Editing a nanobody against a PqqD family protein

The starting design is a nanobody (VHH) modelled against a PqqD family protein from an unclassified Anderseniella, possibly one domain of that protein. Every structure and binding outcome here is computed, with nothing measured.

Target sequence: MSQQNIKSDSILIRTSQLPAAELGPDDTVLLDAERGVYYGLEGPARQIWEKLGEETTLDDICNSLIKEYDVERAQCESDTRAFLGELIENGLVKVR

Starting nanobody: QVQLVESGGGLVQAGGSLRLSCAASGRTFSDYAMGWFRQAPGKERDIVAAISRRLGSTYYADSVKGRFTISRDNAKNTVYLQMNSLKPEDTAVYYCNAFPVSRYSLGEQFSWGQGTQVTVSS

Modelled complex:
Amino acid sequence: MSQQNIKSDSILIRTSQLPAAELGPDDTVLLDAERGVYYGLEGPARQIWEKLGEETTLDDICNSLIKEYDVERAQCESDTRAFLGELIENGLVKVR
Amino acid sequence: QVQLVESGGGLVQAGGSLRLSCAASGRTFSDYAMGWFRQAPGKERDIVAAISRRLGSTYYADSVKGRFTISRDNAKNTVYLQMNSLKPEDTAVYYCNAFPVSRYSLGEQFSWGQGTQVTVSS
């Protein structure tokens, strides 16, 4: 619902209720028992999820990602905004 | 189009062992992390164990640690769950599934198979 209004400085954080399992260095598996679904995260998605463990912003997330990955800022923001929107729609992330 | 077929369930006495198998119909799962799940009547489906794509890293729910072992044989496109020291509370329908791994999305989960019934009598 509010994904279309994610600003570069909007404060974002994971919900506190979603358990996770680490499968070594490759993958993080998220367990959404209420919805009956399970997600696998790798690469940028895993890093975004980790940064959302504390209050953060789209701007801070993208700053971190462009240091690690060879990606242009505009593409990073577009991809990250889309992913954050998906996380918010599924109740995994909230905007403060 | 992908279906997961679980087998190996049955009736066993407490303390006994069973080995479950999982194969995908029409797809190779060597590049997917895989998991075993179980659902008892009136309860949610819960993860039991998981195994990574390549390095064989594993995860186990606390209730099964030390008793259950997940493994995979990529040449046979098969994932296994070895269940030892079974208890009545392990009674459930057991399912396998793949974890859709994604770089910038949550991905779509595969449809669940019919599962295989495990019944542990006291």

Residues are numbered sequentially along each chain, not by an antibody scheme. The nanobody's CDR3 hydrogen-bonds to the strand backbone at target Gly40 and Glu42 and reaches the helices around target Pro44 and Phe83. CDR2 lies by target Leu23, with its Arg53 forming salt bridges to target Asp27 and Glu42, while the framework meets target Leu31 and Tyr38. Each step edits the template, meaning the best design so far, and is compared with it.

Step 1 combines Val101Met, Arg103Lys and Ser105Val, and is predicted to be deleterious. In the template, Val101 rests on target Gly40 and Glu42, Arg103 lies along target Glu42 and Pro44, and Ser105 only grazes the target. The variant has no reliable pose, so no single edit can be blamed. None is kept.

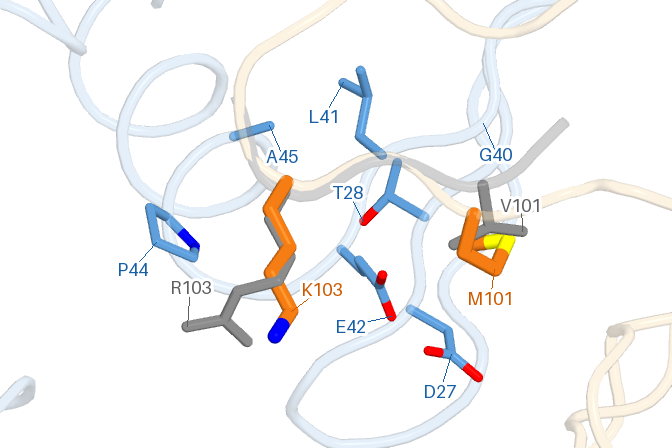
Val101Met and Arg103Lys near target Gly40, Glu42 and Pro44, with old side chains gray, new ones orange and target residues blue. Only one of the repeated predictions is pictured each time, with dashes for its possible hydrogen bonds; only those that persist from model to model count as bonds in the text.

Step 2 is Tyr104Ser, and predicted affinity falls. The tyrosine sits against target Pro44, Ile48, Asp79 and Thr80. Serine is probably too small to cover that helical surface, although the variant cannot be placed well enough to check. The template stands.

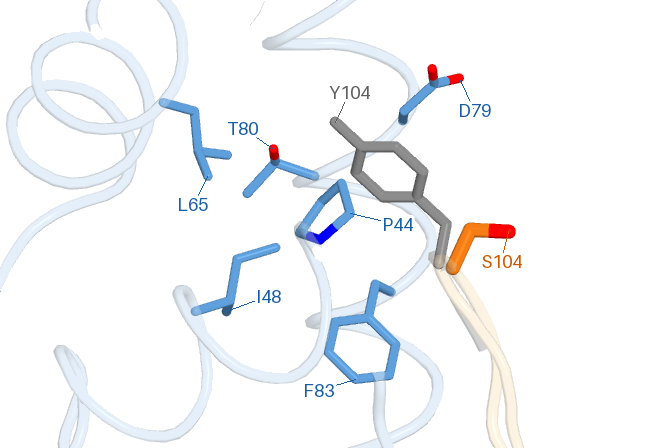
Tyr104Ser near target Pro44, Ile48, Asp79 and Thr80.

Step 3 pairs Tyr104Leu with Gly107Ala, and is predicted to bind far worse. Leucine is hydrophobic but lacks the ring's reach, and alanine restricts a flexible position that skims target Glu86. Either could matter, and no trustworthy pose emerges to separate them. Both are dropped.

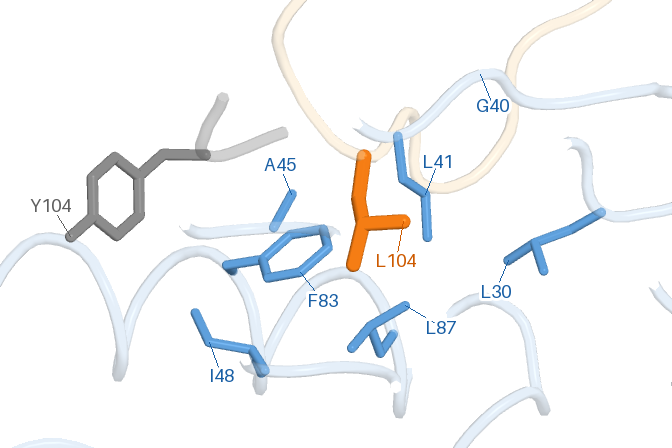
Tyr104Leu, with the variant laid onto the earlier pose, near target Ala45, Ile48 and Phe83.

Step 4 makes Val101Met, Tyr104Ser and Gly107Pro, and the modelled interface improves. Met101 keeps valine's contacts, while Ser104 gives up the tyrosine's packing and only brushes target Ala45 and Phe83. Pro107 now sits against target Tyr39 and hydrogen-bonds to it through its backbone. Elsewhere, nanobody Tyr59 gains target Leu31, and nanobody Leu106 loses target Asn90 and Leu92. Tyr104Ser was expected to hurt alone, so its effect evidently depends on its neighbours or is outweighed by them, perhaps because proline stiffens the loop in a useful shape. All three edits enter the template.

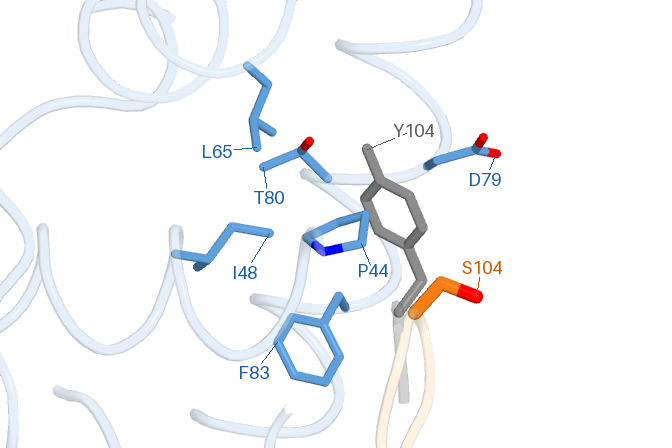
Tyr104Ser near target Pro44, Ile48 and Phe83.

Step 5 tries Arg103Lys alone, which is expected to hurt. The backbone hydrogen bond to target Ala45 survives, but the side chain trades target Pro44 for Glu42. The charge is unchanged, so arginine's longer, flatter side chain may be what suits Pro44. Arg103 stays.

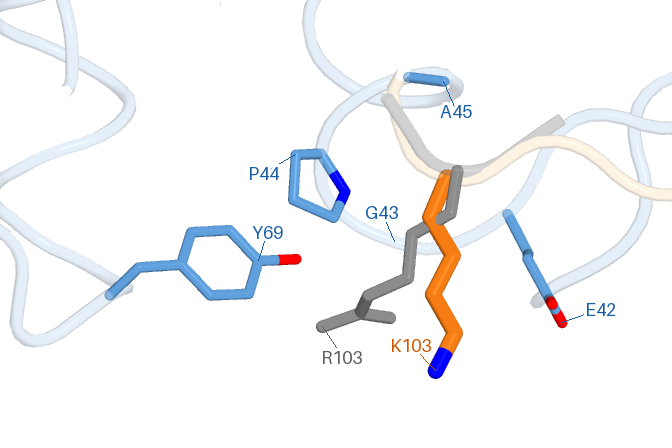
Arg103Lys near target Glu42, Pro44 and Ala45.

With Phe99Gly and Ser104Arg in step 6, predicted affinity falls sharply. Phe99 covers target Val29, Leu31, Tyr38 and Tyr39, a largely hydrophobic patch that glycine would leave bare. Arginine also brings bulk and charge beside target Ala45 and Phe83. These are inferences, as the complex is too uncertain to read, and neither edit is retained.

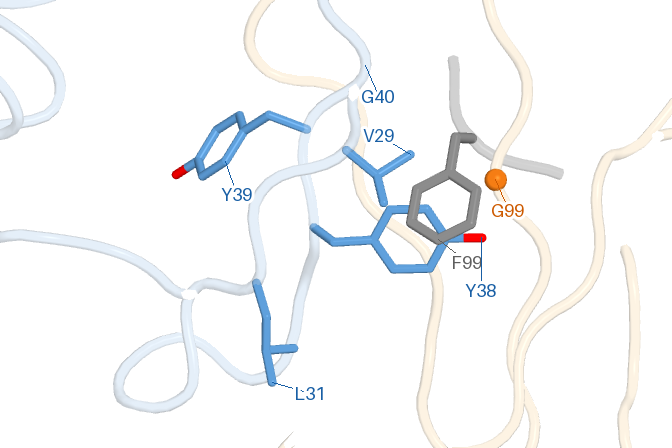
Phe99Gly near target Val29, Leu31, Tyr38 and Tyr39.

Step 7 brings Met101Gln, Pro107Gly and Gln109Thr, and the modelled interface deteriorates badly. Together they put a polar amide by target Gly40 and Glu42, remove the proline from target Tyr39, and shorten a side chain that hydrogen-bonds to the backbone of target Tyr38. With no dependable pose, their shares are unknown. The template is unchanged.

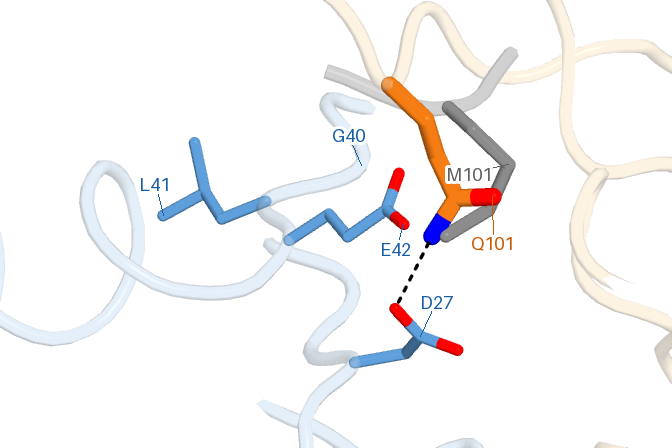
Met101Gln near target Asp27, Gly40, Leu41 and Glu42.

Step 8 combines Arg54Tyr, Leu55Arg and Met101Gln, and is predicted to be strongly deleterious. In the template, Arg54 is at the edge of target Asp26 and Leu55 leans on target Pro25. The variant finds no convincing placement and is discarded. Gln101 is shared with the previous step, which suggests that this position prefers a nonpolar side chain without proving it.

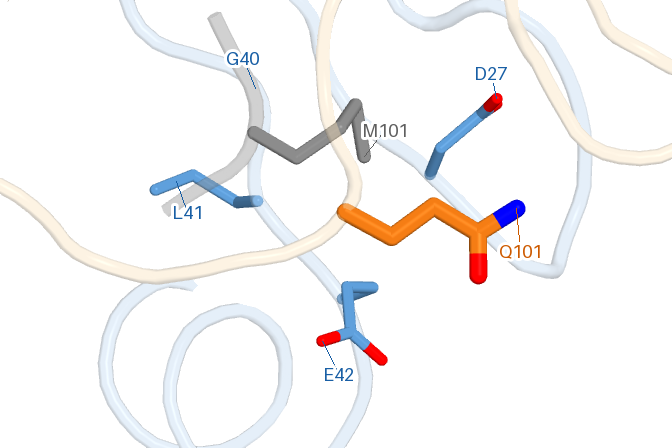
Met101Gln beside target Gly40 and Glu42.

Step 9, Pro100Trp with Arg103Asn, is expected to hurt considerably. Pro100 touches target Tyr39 and pairs its backbone with target Gly40, so a large indole might disturb that fit. Asparagine may also be too short to replace arginine on target Pro44. The predicted pose is too doubtful to test either idea, and both edits are left behind.

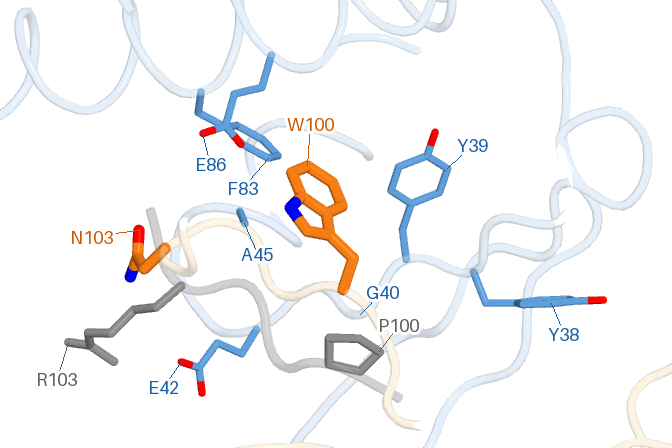
Pro100Trp and Arg103Asn near target Tyr39, Gly40, Glu42 and Ala45.

Step 10 introduces Ser105Val and Gln109Glu, and is predicted to bind better. The pose shifts. Where serine barely reached, Val105 nestles among target Tyr39, Phe83, Glu86, Leu87 and Asn90, with a backbone hydrogen bond to Glu86. This is much the same site that nanobody Leu106 occupied at the start. Glu109 loses glutamine's hydrogen bond, and the nanobody's contacts with target Tyr38 pass from framework Phe37 and Arg45 to Ala98 and Pro100. A branched hydrophobic side chain in that mostly nonpolar pocket is the likeliest explanation, though it is not isolated here, and Val105 was also part of step 1. Both edits are carried forward.

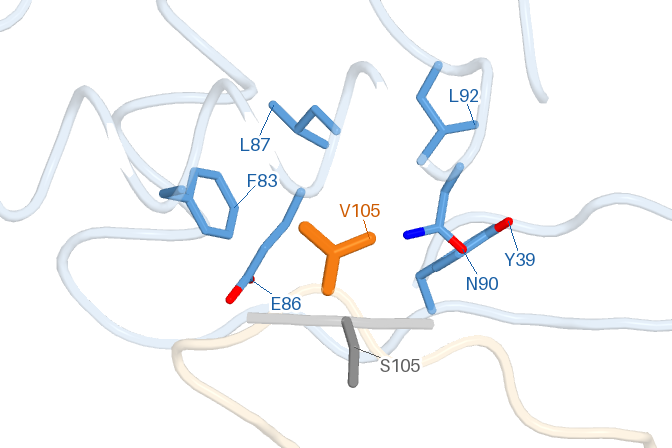
Ser105Val, with the old binder laid onto the new pose, near target Tyr39, Phe83, Glu86 and Leu87.

Step 11 is Pro100Lys, and predicted affinity rises. Proline's packing against target Tyr38 gives way to a hydrogen bond from the backbone of Lys100 to the same residue. No salt bridge appears, so the benefit may come from releasing proline's backbone constraints in the shifted pose. Lys100 joins the template.

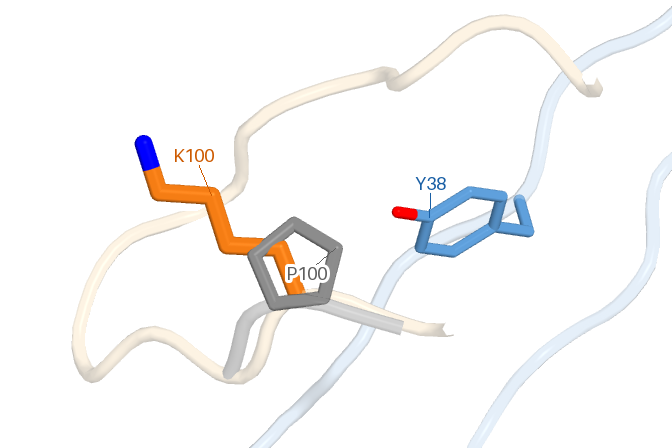
Pro100Lys beside target Tyr38.

Step 12 makes Arg53Asn and Ser57Thr, which together are predicted to be neutral. Asn53 loses the salt bridges to target Asp27 and Glu42, but nanobody Arg54 picks up Glu42, which may compensate. Thr57 touches target Leu23 as serine did, while nanobody Ala50 loses that contact. The template keeps Arg53 and Ser57.

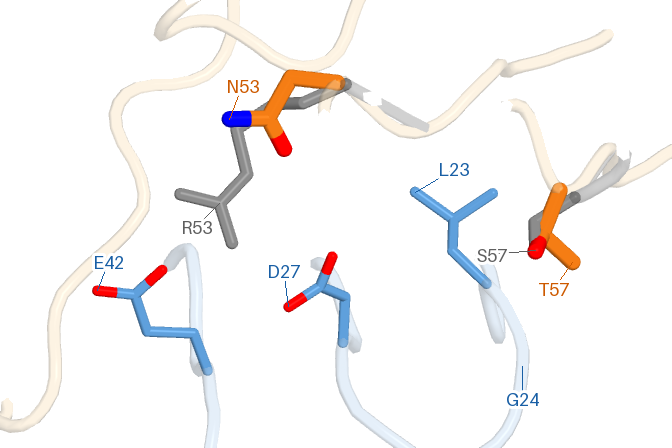
Ser57Thr and Arg53Asn near target Leu23, Asp27 and Glu42.

In step 13, Arg54Ile, Phe99Val and Leu106Ile are together predicted to bind worse. Ile54 cannot keep arginine's salt bridge to target Asp26. Val99 still meets target Val29 and Tyr38 but offers less surface, and position 106, now peripheral, changes little. Nanobody Phe110 also loses its packing against target Gly36 and Val37. Several of these losses could contribute, and the edits are set aside.

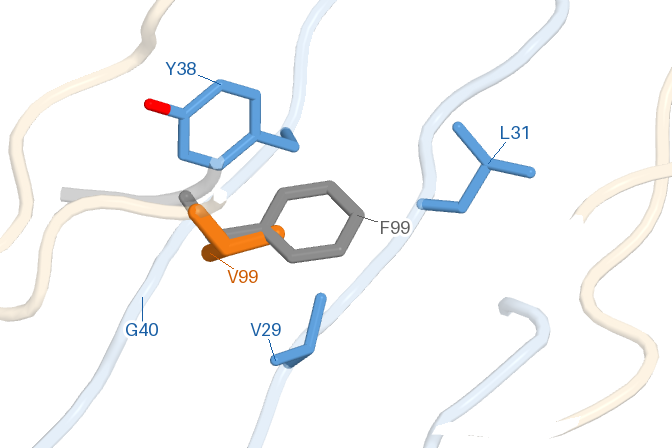
Phe99Val near target Val29, Leu31 and Tyr38.

Step 14 pairs Leu106Val with Glu108Thr, and is predicted to be beneficial. Val106 only skims target Tyr38 and Tyr39, as leucine did, and Thr108 keeps glutamate's packing and backbone pairing with target Tyr38. The contacts do not explain the gain. Both new residues are beta-branched and might favor an extended backbone along the target strand. Both go into the template.

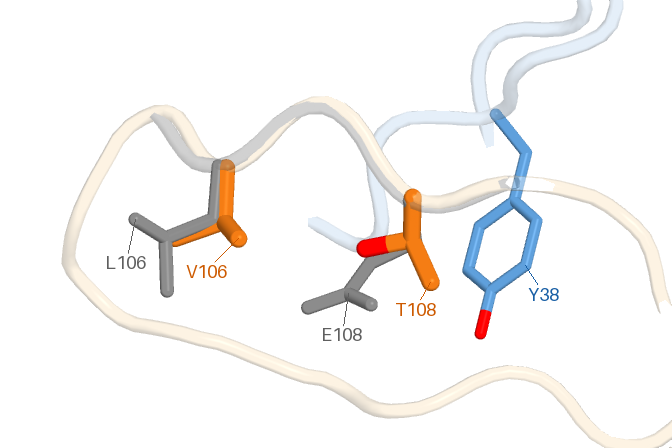
Glu108Thr and Leu106Val beside target Tyr38.

Step 15 is Phe110Tyr, and the modelled interface deteriorates sharply. The ring still lies against target Gly36, Val37 and Tyr38, and the backbone bond to Gly36 holds, but contact with target Leu31 is gone. The only chemical difference is a hydroxyl, which probably fits poorly against this hydrophobic surface. Phe110 remains.

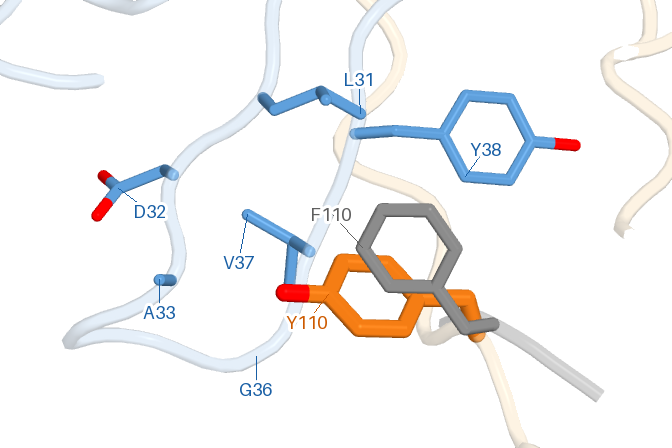
Phe110Tyr near target Leu31, Gly36, Val37 and Tyr38.

With Ala98Ser and Val106Ser in step 16, predicted affinity falls. Ala98's backbone hydrogen bond to target Tyr38 disappears with serine, while Ser106 is as peripheral as valine was. The lost bond is the visible change, though position 106 could also influence loop shape. Neither edit is adopted.

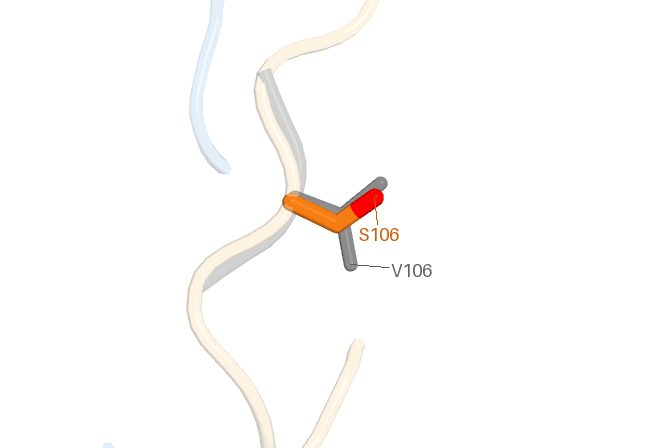
Val106Ser, with no target residue close enough to be drawn.

The best design overall comes from step 14. It carries Pro100Lys, Val101Met, Tyr104Ser, Ser105Val, Leu106Val, Gly107Pro, Glu108Thr and Gln109Glu, all in CDR3, and is predicted to bind far better than the start, with a confidently modelled interface.

Best design: QVQLVESGGGLVQAGGSLRLSCAASGRTFSDYAMGWFRQAPGKERDIVAAISRRLGSTYYADSVKGRFTISRDNAKNTVYLQMNSLKPEDTAVYYCNAFKMSRSVVPTEFSWGQGTQVTVSS

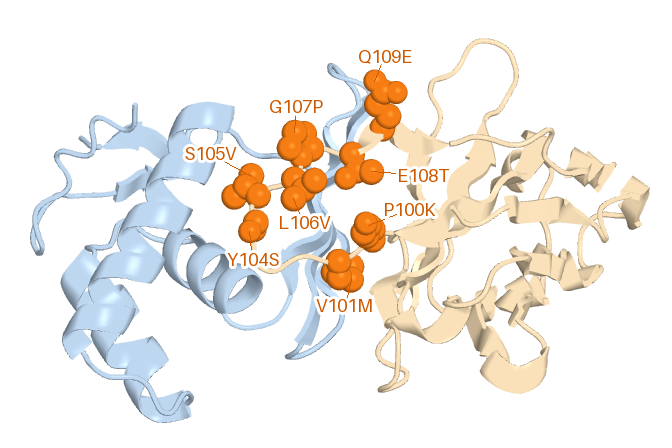
The whole final complex, with the target pale blue, the nanobody pale orange and side chains that differ from the start as orange spheres.

The predictions favor a CDR3 that follows the target's strand from Gly36 to Glu42, pairing backbones through nanobody Ser102, Thr108 and Phe110, with Ala98 and Lys100 also hydrogen-bonding to target Tyr38. Around this they favor hydrophobic side chains: phenylalanines at 99 and 110 over target Val29, Leu31 and Tyr38, methionine at 101 across target Gly40, valine at 105 by target Phe83 and Leu87, and proline at 107 against target Tyr39. Arginine suits position 103 beside target Pro44, and a CDR2 arginine can serve target Glu42 from either 53 or 54.

The clearest predicted liabilities are a hydroxyl on the ring at 110 and lysine at 103. Smaller residues at 99, glutamine at 101 and serine at 98 also look unfavorable, though they were only tried alongside other edits. Positions 104 and 105 are best judged with the rest of the loop, since the same edits appear in designs predicted to bind both better and worse.